The target is a uracil-DNA glycosylase-like domain-containing protein from the PVC group.

Target sequence: MNPYLKDLAPYRGSEPLSHELLILNESFYIEDRDCEIGANEWYSKGVTLLDDYERQYVNYADIFRNNKLPDGRWKNQGCAIYRTLESVLRDAGFSDIHNMLDHCTLANCFLRPALNGNSLILEEIDIGVAKENLIEITTELNPKLIICASSKAYYSVVQHVELACPIVHTAHPACAWWNRDGGRYGRAKFVQAVKGYLSNREIESVREAPVEIK

Starting binder sequence: QFDLDDLDDEQMDLLEFMQEEYEDYRRENGDPSGASIEEFFREFFSEYSPFIDPETIRVVMEIYKEYLEEEQ

In silico complex, binder last:
């Protein structure tokens, strides 16, 4: 059992079938940190390298509790991805609830946090740990759809792990062409993937197919 | 004349990735006027040629270079 996986667990949404839709992001982000976090040091020491302020950024429950306001807004700029994901899930047809992310499971591909708004610069150990993490998560969840919203994760990890379910790769919401019309472009591609999942889920419920562990 | 709709899906996916990585590169290096697209391309190729077909990288790098020149 890897102790750093315990601290960096996926967010399993509270809705009944949330394990079926896995949204895979790149990494957590820590703001206001002056020194780098080396990969070897991180995988040996984990969250013990972080102070109490920094630790809130590597835990989904803390992020949501501290940054999602009672009126449904998100508190700061570091939450733009979560606002976008909620919007996409709503557009795809999920029931409107206070936190739309409770309809799915969220995980990061890379367990080492990125710093100060800059994306993670990968080291070989980051990729190796990410492959093990992805296999462990997908084995536990047995998802029906994975949406990978990080090209870095997609090219370096996801394409090199054999997975039992469909994988959809999308650009990051900040991509210049995210909102361009057409099913190949970010937002539309994401919405269509989730719509496809929801359609299949409805068909299966009508047929009363048994739930099996595969 | 360059048209994004002429790219196949693999090329478009990689172009989107290069655009994201270039924006991070510019942000990390401060003032964009100090950043070199040629230095970025060398680093991108070095980092991702183990994972992505090198010829595909080269083709898309030329596409992105042309796109950036058109944005001028």
């Amino acid at each position: 059992m890897n102790p750093y996986l315990k601290d960096l667990a996926p967010y399993r949404g509270s809705e009944p079938l949330s394990h079926e839709l896995l949204i895979l992001n790149e990494s957590f982000y820590i703001e206001d940190r002056d020194c780098e976090i080396g990969a070897n040091e991180w995988y040996s020491k984990g969250v013990t390298l972080l102070d109490d302020y920094e630790r809130q950024y590597v835990n989904y429950a803390d992020i949501f509790r501290n940054n999602k306001l009672p009126d449904g807004r998100w508190k700061n700029q570091g939450c733009a991805i979560y606002r976008t994901l909620e919007s996409v899930l709503r557009d795809a047809g999920f029931s409107d609830i206070h936190n739309m992310l409770d309809h799915c499971t969220l995980a990061n591909c890379f367990l080492r946090p990125a710093l100060n708004g800059n994306s993670l610069i990968l080291e070989e150990i980051d990729i190796g740990v990410a492959k093990e993490n992805l296999i462990e998560i997908t084995t536990e969840l047995n998802p029906k759809l994975i949406i990978c919203a990080s090209s870095k994760a997609y090219y370096s990890v996801v394409q090199h792990v054999e997975l039992a379910c469909p994988i959809v790769h999308t650009a990051h919401p900040a991509c210049a062409w995210w909102n361009r019309d057409g099913g190949r472009y970010g937002r539309a591609k994401f919405v269509q993937a989730v719509k496809g999942y929801l359609s299949n889920r409805e068909i299966e419920s009508v047929r009363e197919a048994p739930v099996e562990i595969k | 004349q360059f048209d994004l709709d002429d790219l196949d899906d693999e090329q478009m996916d990689l172009l989107e990735f290069m655009q994201e990585e270039y924006e991070d590169y510019r942000r990390e290096n401060g003032d964009p006027s100090g950043a070199s697209i040629e230095e970025f391309f060398r680093e991108f190729f070095s980092e991702y040629s183990p994972f992505i077909d090198p010829e595909t990288i080269r083709v898309v790098m030329e596409i992105y270079k042309e796109y950036l020149e058109e944005e001028q």

Every structure and binding outcome here comes from computation, with nothing measured in an experiment.

## Design 1

Is predicted binding worse or better with binder Pro50 to Arg?

Better. Pro50, in the second helix, has no lasting contact with the target, whereas arginine forms a salt bridge with target Glu124. Next door, binder Phe51 gains contact with target Tyr155. A long, positive side chain probably pays off by reaching an acid that proline cannot. This design becomes the parent sequence, on which further edits are made.

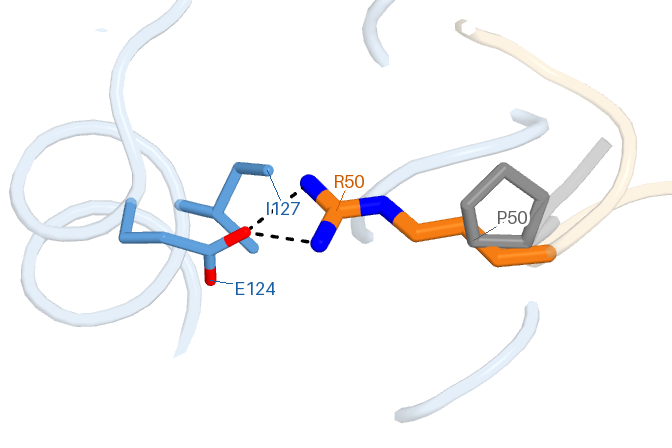
Pro50 to Arg near target Glu124 and Ile127, with the old side chain gray, the new one orange and target residues blue. The close-ups each come from a single predicted structure, whose polar contacts are dashed; the text follows the consensus of the predictions, so the two can differ.

## Design 2

True or false: binder Asp24 to Ser with Glu28 to Arg changes predicted binding very little.

False; it improves. Both sit in the first helix, facing a target loop. Ser24 keeps the aspartate's hydrogen bond to target Ser119 and adds one to that residue's backbone. Glu28 only grazes target Asn118, while Arg28 lies against Asn118 and Ile121. Binder Glu21 and Arg27 also gain hydrogen bonds to this loop, though binder Tyr67 loses one to target Arg180. The pair seems to fit the loop more closely, and both edits are carried forward.

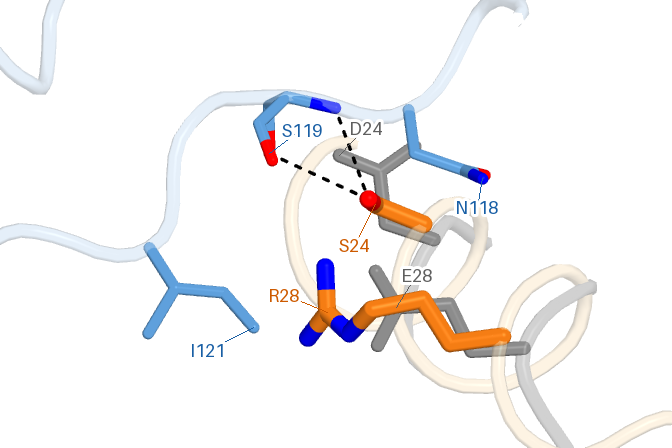
Asp24 to Ser and Glu28 to Arg, with target Asn118, Ser119 and Ile121.

## Design 3

After binder Met12 to Thr and Ser24 to Asn, is the binder predicted to attach better?

No, about as before. In the first helix, Thr12 gives up methionine's contact with target Trp177, stays against Arg184 and Tyr185, and adds a hydrogen bond to Arg184. Asn24 still bonds to target Ser119, but no longer to its backbone. Binder Glu21 and Arg27 lose their bonds to that loop, while Tyr67 regains its bond to target Arg180. Gains and losses may cancel, and the parent sequence stays.

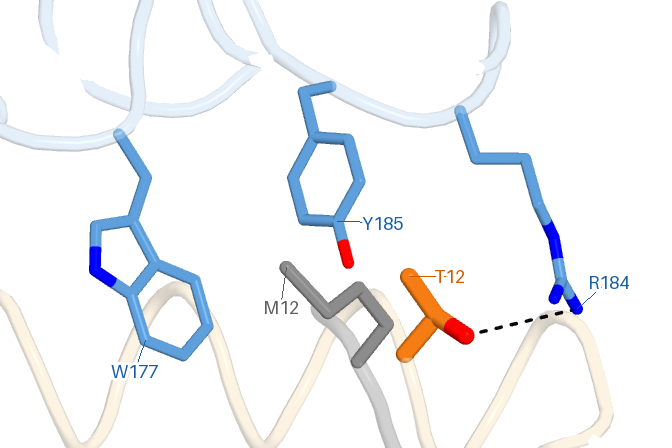
Met12 to Thr beside target Trp177, Arg184 and Tyr185.

## Design 4

Is binder Glu16 to Lys a predicted improvement over the parent sequence?

No, it is a large step backward. Glu16, in the first helix, rests against target Cys175 and Trp177. Lysine touches Trp177 and Tyr185 instead, and binder Met12 and Tyr67 both lose contact with Trp177. A plausible cause is the new positive charge, placed near target Arg184 in a largely aromatic patch. The edit is dropped.

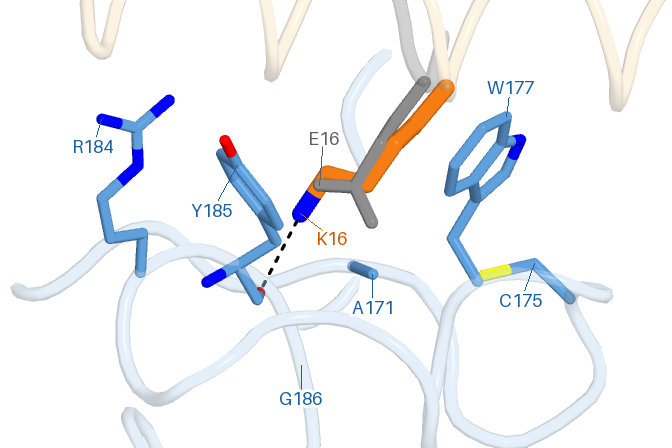
Glu16 to Lys among target residues including Cys175, Trp177, Arg184 and Tyr185.

## Design 5

Is binder Phe17 to Tyr with Glu20 to Met deleterious to predicted binding?

Yes, and neither first-helix edit is kept. Tyr17 meets the same target residues as phenylalanine: Ser151, Lys152 and Tyr155. Met20 stays against target His172 and Cys175 and reaches Ala174, but cannot make glutamate's hydrogen bond to the His172 backbone. The added hydroxyl at 17 or the loss of a polar group at 20 could be responsible; this design cannot separate them.

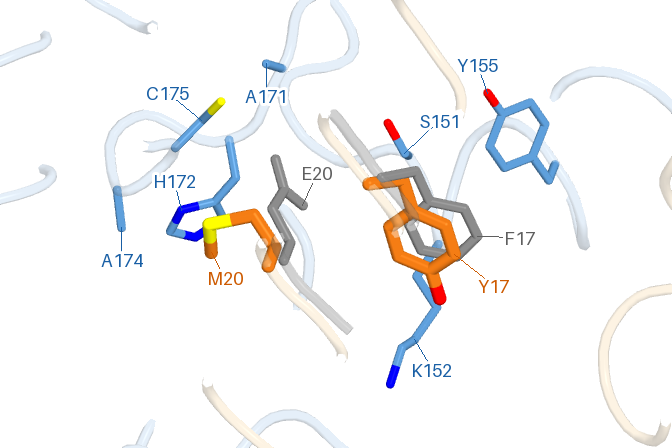
Phe17 to Tyr and Glu20 to Met, with target residues including Ser151, Lys152, Tyr155, His172 and Cys175.

## Design 6

Is binder Asp31 to Ile bad news for predicted binding?

Neither good nor bad. This position lies in the loop after the first helix, where neither residue holds a contact with the target. A hydrophobic side chain presumably gains nothing without a surface to cover. The parent sequence keeps Asp31.

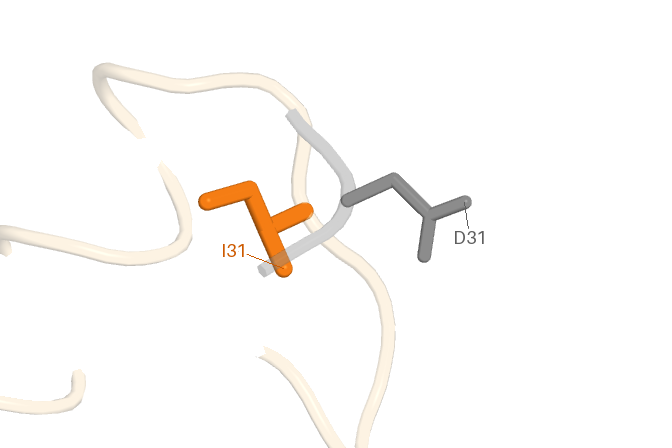
Asp31 to Ile, with no target residue close enough to draw.

## Design 7

Is predicted binding worse or better with binder Glu16 to Phe and Phe17 to Asn?

Much worse. Phe16 adds target Ala171 and Tyr185 to glutamate's contacts, but Asn17 keeps only target Ser151, losing Lys152 and Tyr155. Binder Met12 leaves target Trp177 and Ser24 loses a hydrogen bond to Ser119. New bonds from binder Asp13 to target Tyr155 and His169 do not make up the difference. Removing the ring at 17 is a likely cost, though crowding at 16 may contribute. Both edits are discarded.

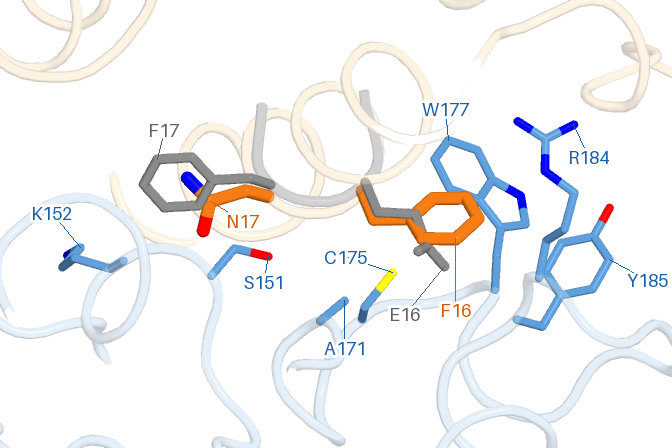
Glu16 to Phe and Phe17 to Asn, with target residues including Ser151, Lys152, Cys175, Trp177 and Tyr185.

## Design 8

True or false: binder Leu7 to Phe with Arg28 to Tyr changes predicted binding very little.

False; it deteriorates. Residue 7, in the opening loop, hydrogen-bonds to target Arg184 through its backbone with either side chain. Tyr28, however, only brushes target Asn118, where arginine lies along Asn118 and Ile121. Binder Ser24 and Arg27 also lose hydrogen bonds to that loop. The contacts suggest that a rigid ring follows the loop less well than flexible arginine, but Phe7 cannot be cleared of blame. The parent sequence stands.

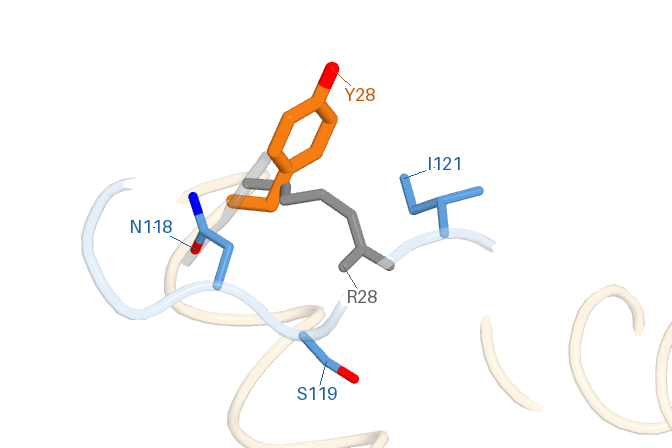
Arg28 to Tyr beside target Asn118, Ser119 and Ile121.

## Design 9

After binder Glu23 to Met, is the binder predicted to attach better?

No, about as before. Although position 23 is in the first helix, close to residues that meet the target, neither side chain makes a persistent contact. That probably explains why removing its charge matters little. Glu23 remains.

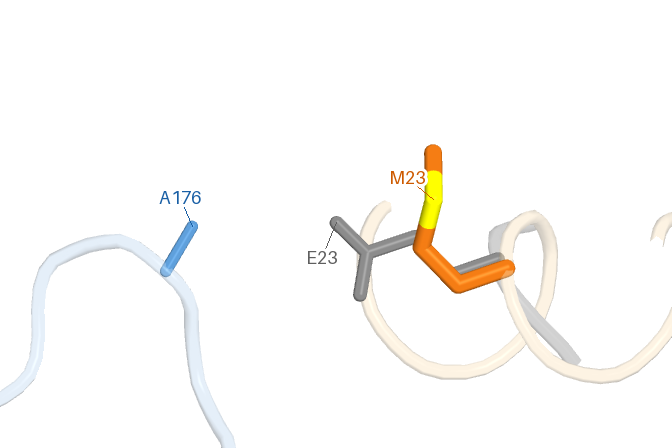
Glu23 to Met near target Ala176.

## Design 10

Is binder Met12 to Leu with Leu15 to Phe a predicted improvement over the parent sequence?

Yes, an improvement. Leu12 keeps contact with target Arg184 and Tyr185 but lets go of Trp177. About a helical turn away, Phe15 replaces leucine against Trp177, offering a broader, aromatic surface. The binder's opening loop also engages target Arg180, through salt bridges from Asp3 and Asp5 and contact from Leu4. The pair may seat this end of the binder better, though neither edit can be credited alone. Both enter the parent sequence.

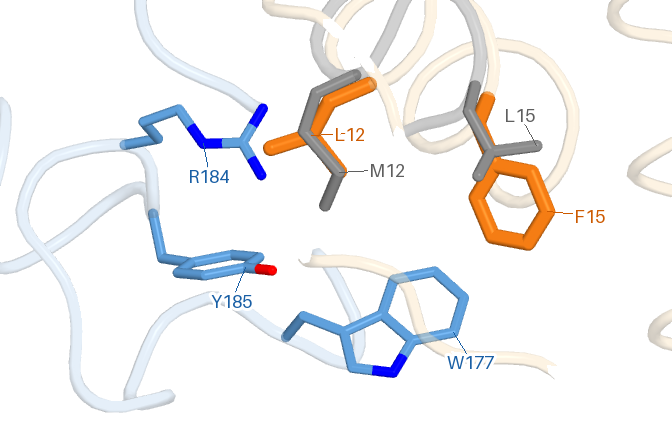
Met12 to Leu and Leu15 to Phe, with target Trp177, Arg184 and Tyr185.

## Design 11

Is binder Leu14 to Val deleterious to predicted binding?

No, it is neutral. In the parent sequence this first-helix leucine only skims target Tyr155, and the shorter valine does the same. There seems to be little contact to lose, and Leu14 stays.

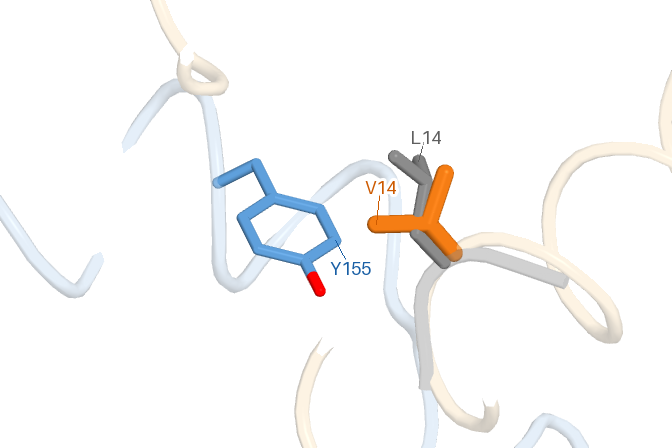
Leu14 to Val beside target Tyr155.

## Design 12

Is binder Asp8 to Thr with Tyr48 to Trp bad news for predicted binding?

Neither good nor bad. In the second helix, Tyr48 lightly touches target Leu122 and Lys152, while the larger tryptophan rests on both and on Tyr155 and Ser156. In the opening loop, Thr8 turns a marginal contact with target Arg184 into a backbone hydrogen bond, as binder Leu4 loses its own. Binder Asp13 gains a salt bridge with target Lys189. The contacts do not explain why this fuller interface brings no predicted benefit. Neither edit is kept.

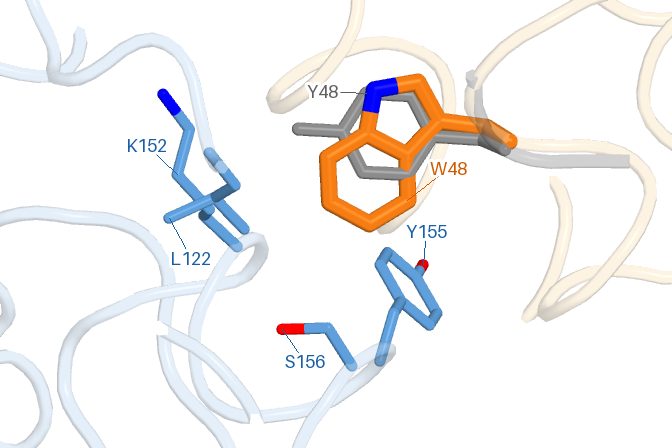
Tyr48 to Trp among target Leu122, Lys152, Tyr155 and Ser156.

## Design 13

Is predicted binding worse or better with binder Glu16 to Ile and Tyr48 to Trp?

Neither; it is essentially unchanged. Ile16 trades target Cys175 for Tyr185 and keeps Trp177, while Trp48 again covers Lys152, Tyr155 and Ser156. Binder Gln19 gains a hydrogen bond to Trp177 and Glu20 meets Cys175, but Arg28 loses a bond to the target's Ser119 backbone. Isoleucine touches the same residues as lysine did, which suggests that lysine's charge or length caused its trouble, although the parent sequence has since changed. Neither edit is adopted.

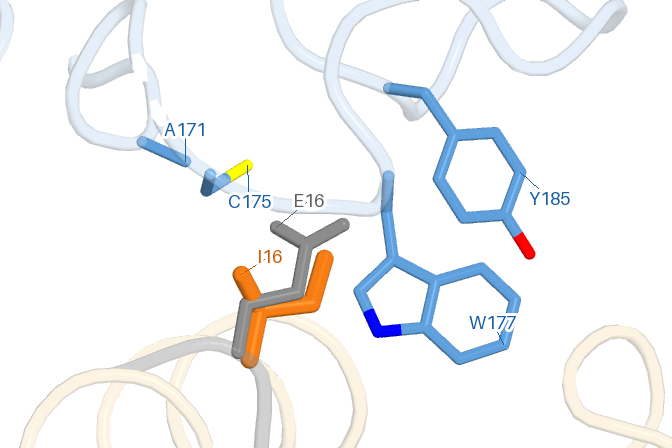
Glu16 to Ile with target Ala171, Cys175, Trp177 and Tyr185.

## Design 14

True or false: binder Ala35 to Ser with Arg42 to Asp changes predicted binding very little.

True. Both positions are in the second helix and hold no contact with the target before or after. Even a charge reversal appears harmless away from the interface. The parent sequence is retained.

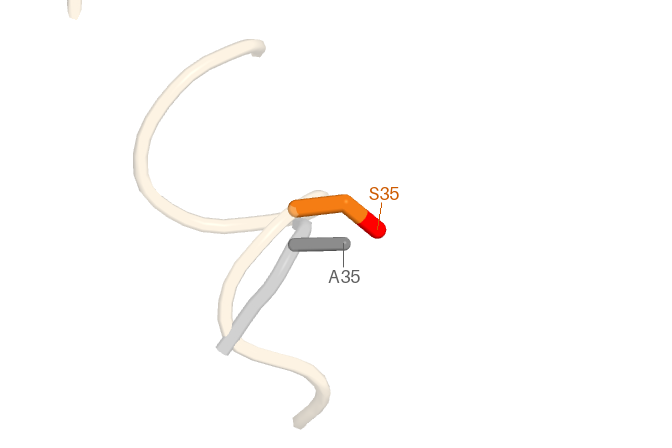
Ala35 to Ser, with no target residue near enough to show.

## Design 15

After binder Glu20 to Asp and Ser33 to Asp, is the binder predicted to attach better?

No, about as before. The shorter Asp20 loses the hydrogen bond to the target's His172 backbone and only grazes His172 and Cys175. Loop position 33 has no lasting contact either way. The His172 bond therefore looks dispensable, and its loss alone is unlikely to explain the setback in design 5. Neither edit is carried forward.

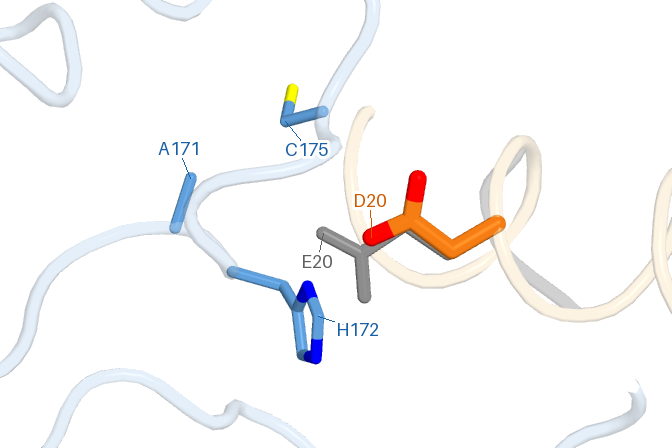
Glu20 to Asp near target Ala171, His172 and Cys175.

## Design 16

Is binder Asp8 to Thr with Glu16 to Ile a predicted improvement over the parent sequence?

No, it is on par. Thr8 again bonds through its backbone to target Arg184, while Ile16 exchanges target Cys175 and Trp177 for Tyr185. Binder Asp13, Gln19 and Glu20 gain interactions with target Lys189, Trp177 and Cys175, respectively. Meanwhile binder Asp3 and Leu4 lose target Arg180, and Leu4 loses its bond to Arg184. This looks like an even trade, and the parent sequence stays.

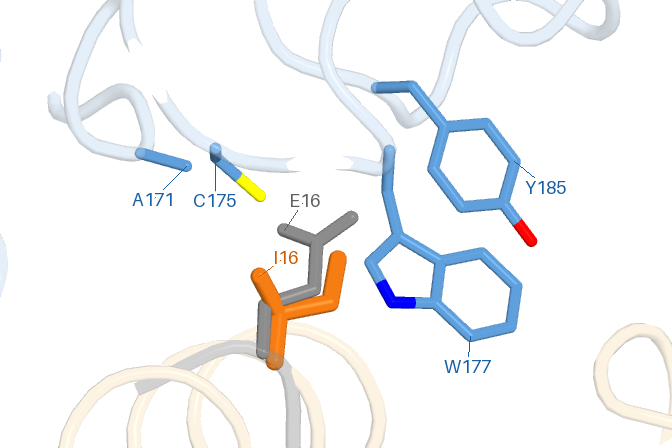
Glu16 to Ile beside target Ala171, Cys175, Trp177 and Tyr185.

## Design 17

Is binder Leu4 to Pro deleterious to predicted binding?

No, it is neutral. Proline keeps leucine's contact with target Trp177 and its backbone bond to Arg184, but loses Arg180 and Tyr185. Binder Phe2 and Leu12 reach Trp177 as Gln19 leaves it, and Glu16 leaves target Cys175. A backbone bond to Arg184 shifts from binder Asp5 to Asp8. The opening loop seems able to rearrange at little cost. Leu4 is retained.

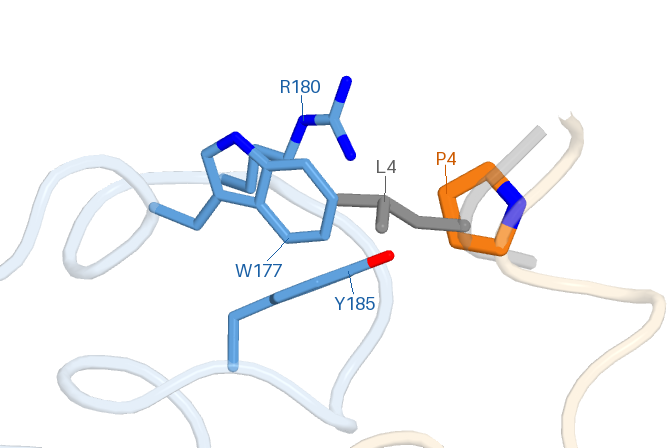
Leu4 to Pro with target Trp177, Arg180 and Tyr185.

## What the target asks of a binder

The best design overall is design 10, which carries Met12 to Leu, Leu15 to Phe, Asp24 to Ser, Glu28 to Arg and Pro50 to Arg. It is predicted to bind far better than the starting binder, with a confidently modelled interface.

Final binder sequence: QFDLDDLDDEQLDLFEFMQEEYESYRRRNGDPSGASIEEFFREFFSEYSRFIDPETIRVVMEIYKEYLEEEQ

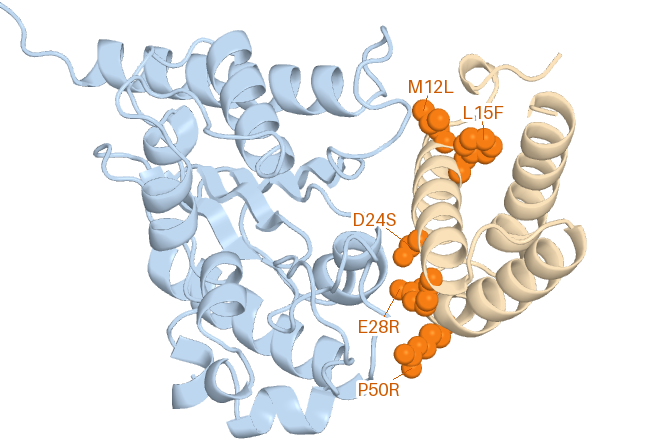
The final complex, with the target pale blue, the binder pale orange and side chains that differ from the start as orange spheres.

Around target Trp177, Arg184 and Tyr185, the predictions favor hydrophobic side chains, with binder Leu12 and Phe15 as the preferred pair. Binder Leu4, Glu16, Gln19 and Tyr67 also surround Trp177. Acidic binder residues meet the nearby arginines, Asp3 and Asp5 pairing with Arg180 and Asp9 with Arg184. Position 16 accepts glutamate or, in the pairs tried, isoleucine, but lysine is strongly disfavored.

At target Tyr155, the predictions favor keeping the nonpolar group of binder Phe17, Phe51 and Ile52, with Glu21 pairing with target Lys152 and a long, positive Arg50 reaching target Glu124. Along the target loop from Gly117 to Ile121, they favor a small, polar Ser24 together with Arg28, supported by hydrogen bonds from binder Arg27.

They argue against Phe16 with Asn17, Tyr17 with Met20, and Phe7 with Tyr28, although each was tried only as a pair. Extra bulk at binder position 48 brings no predicted gain, and neither do the edits at positions 23, 31, 33, 35 and 42, which make no lasting contact with the target.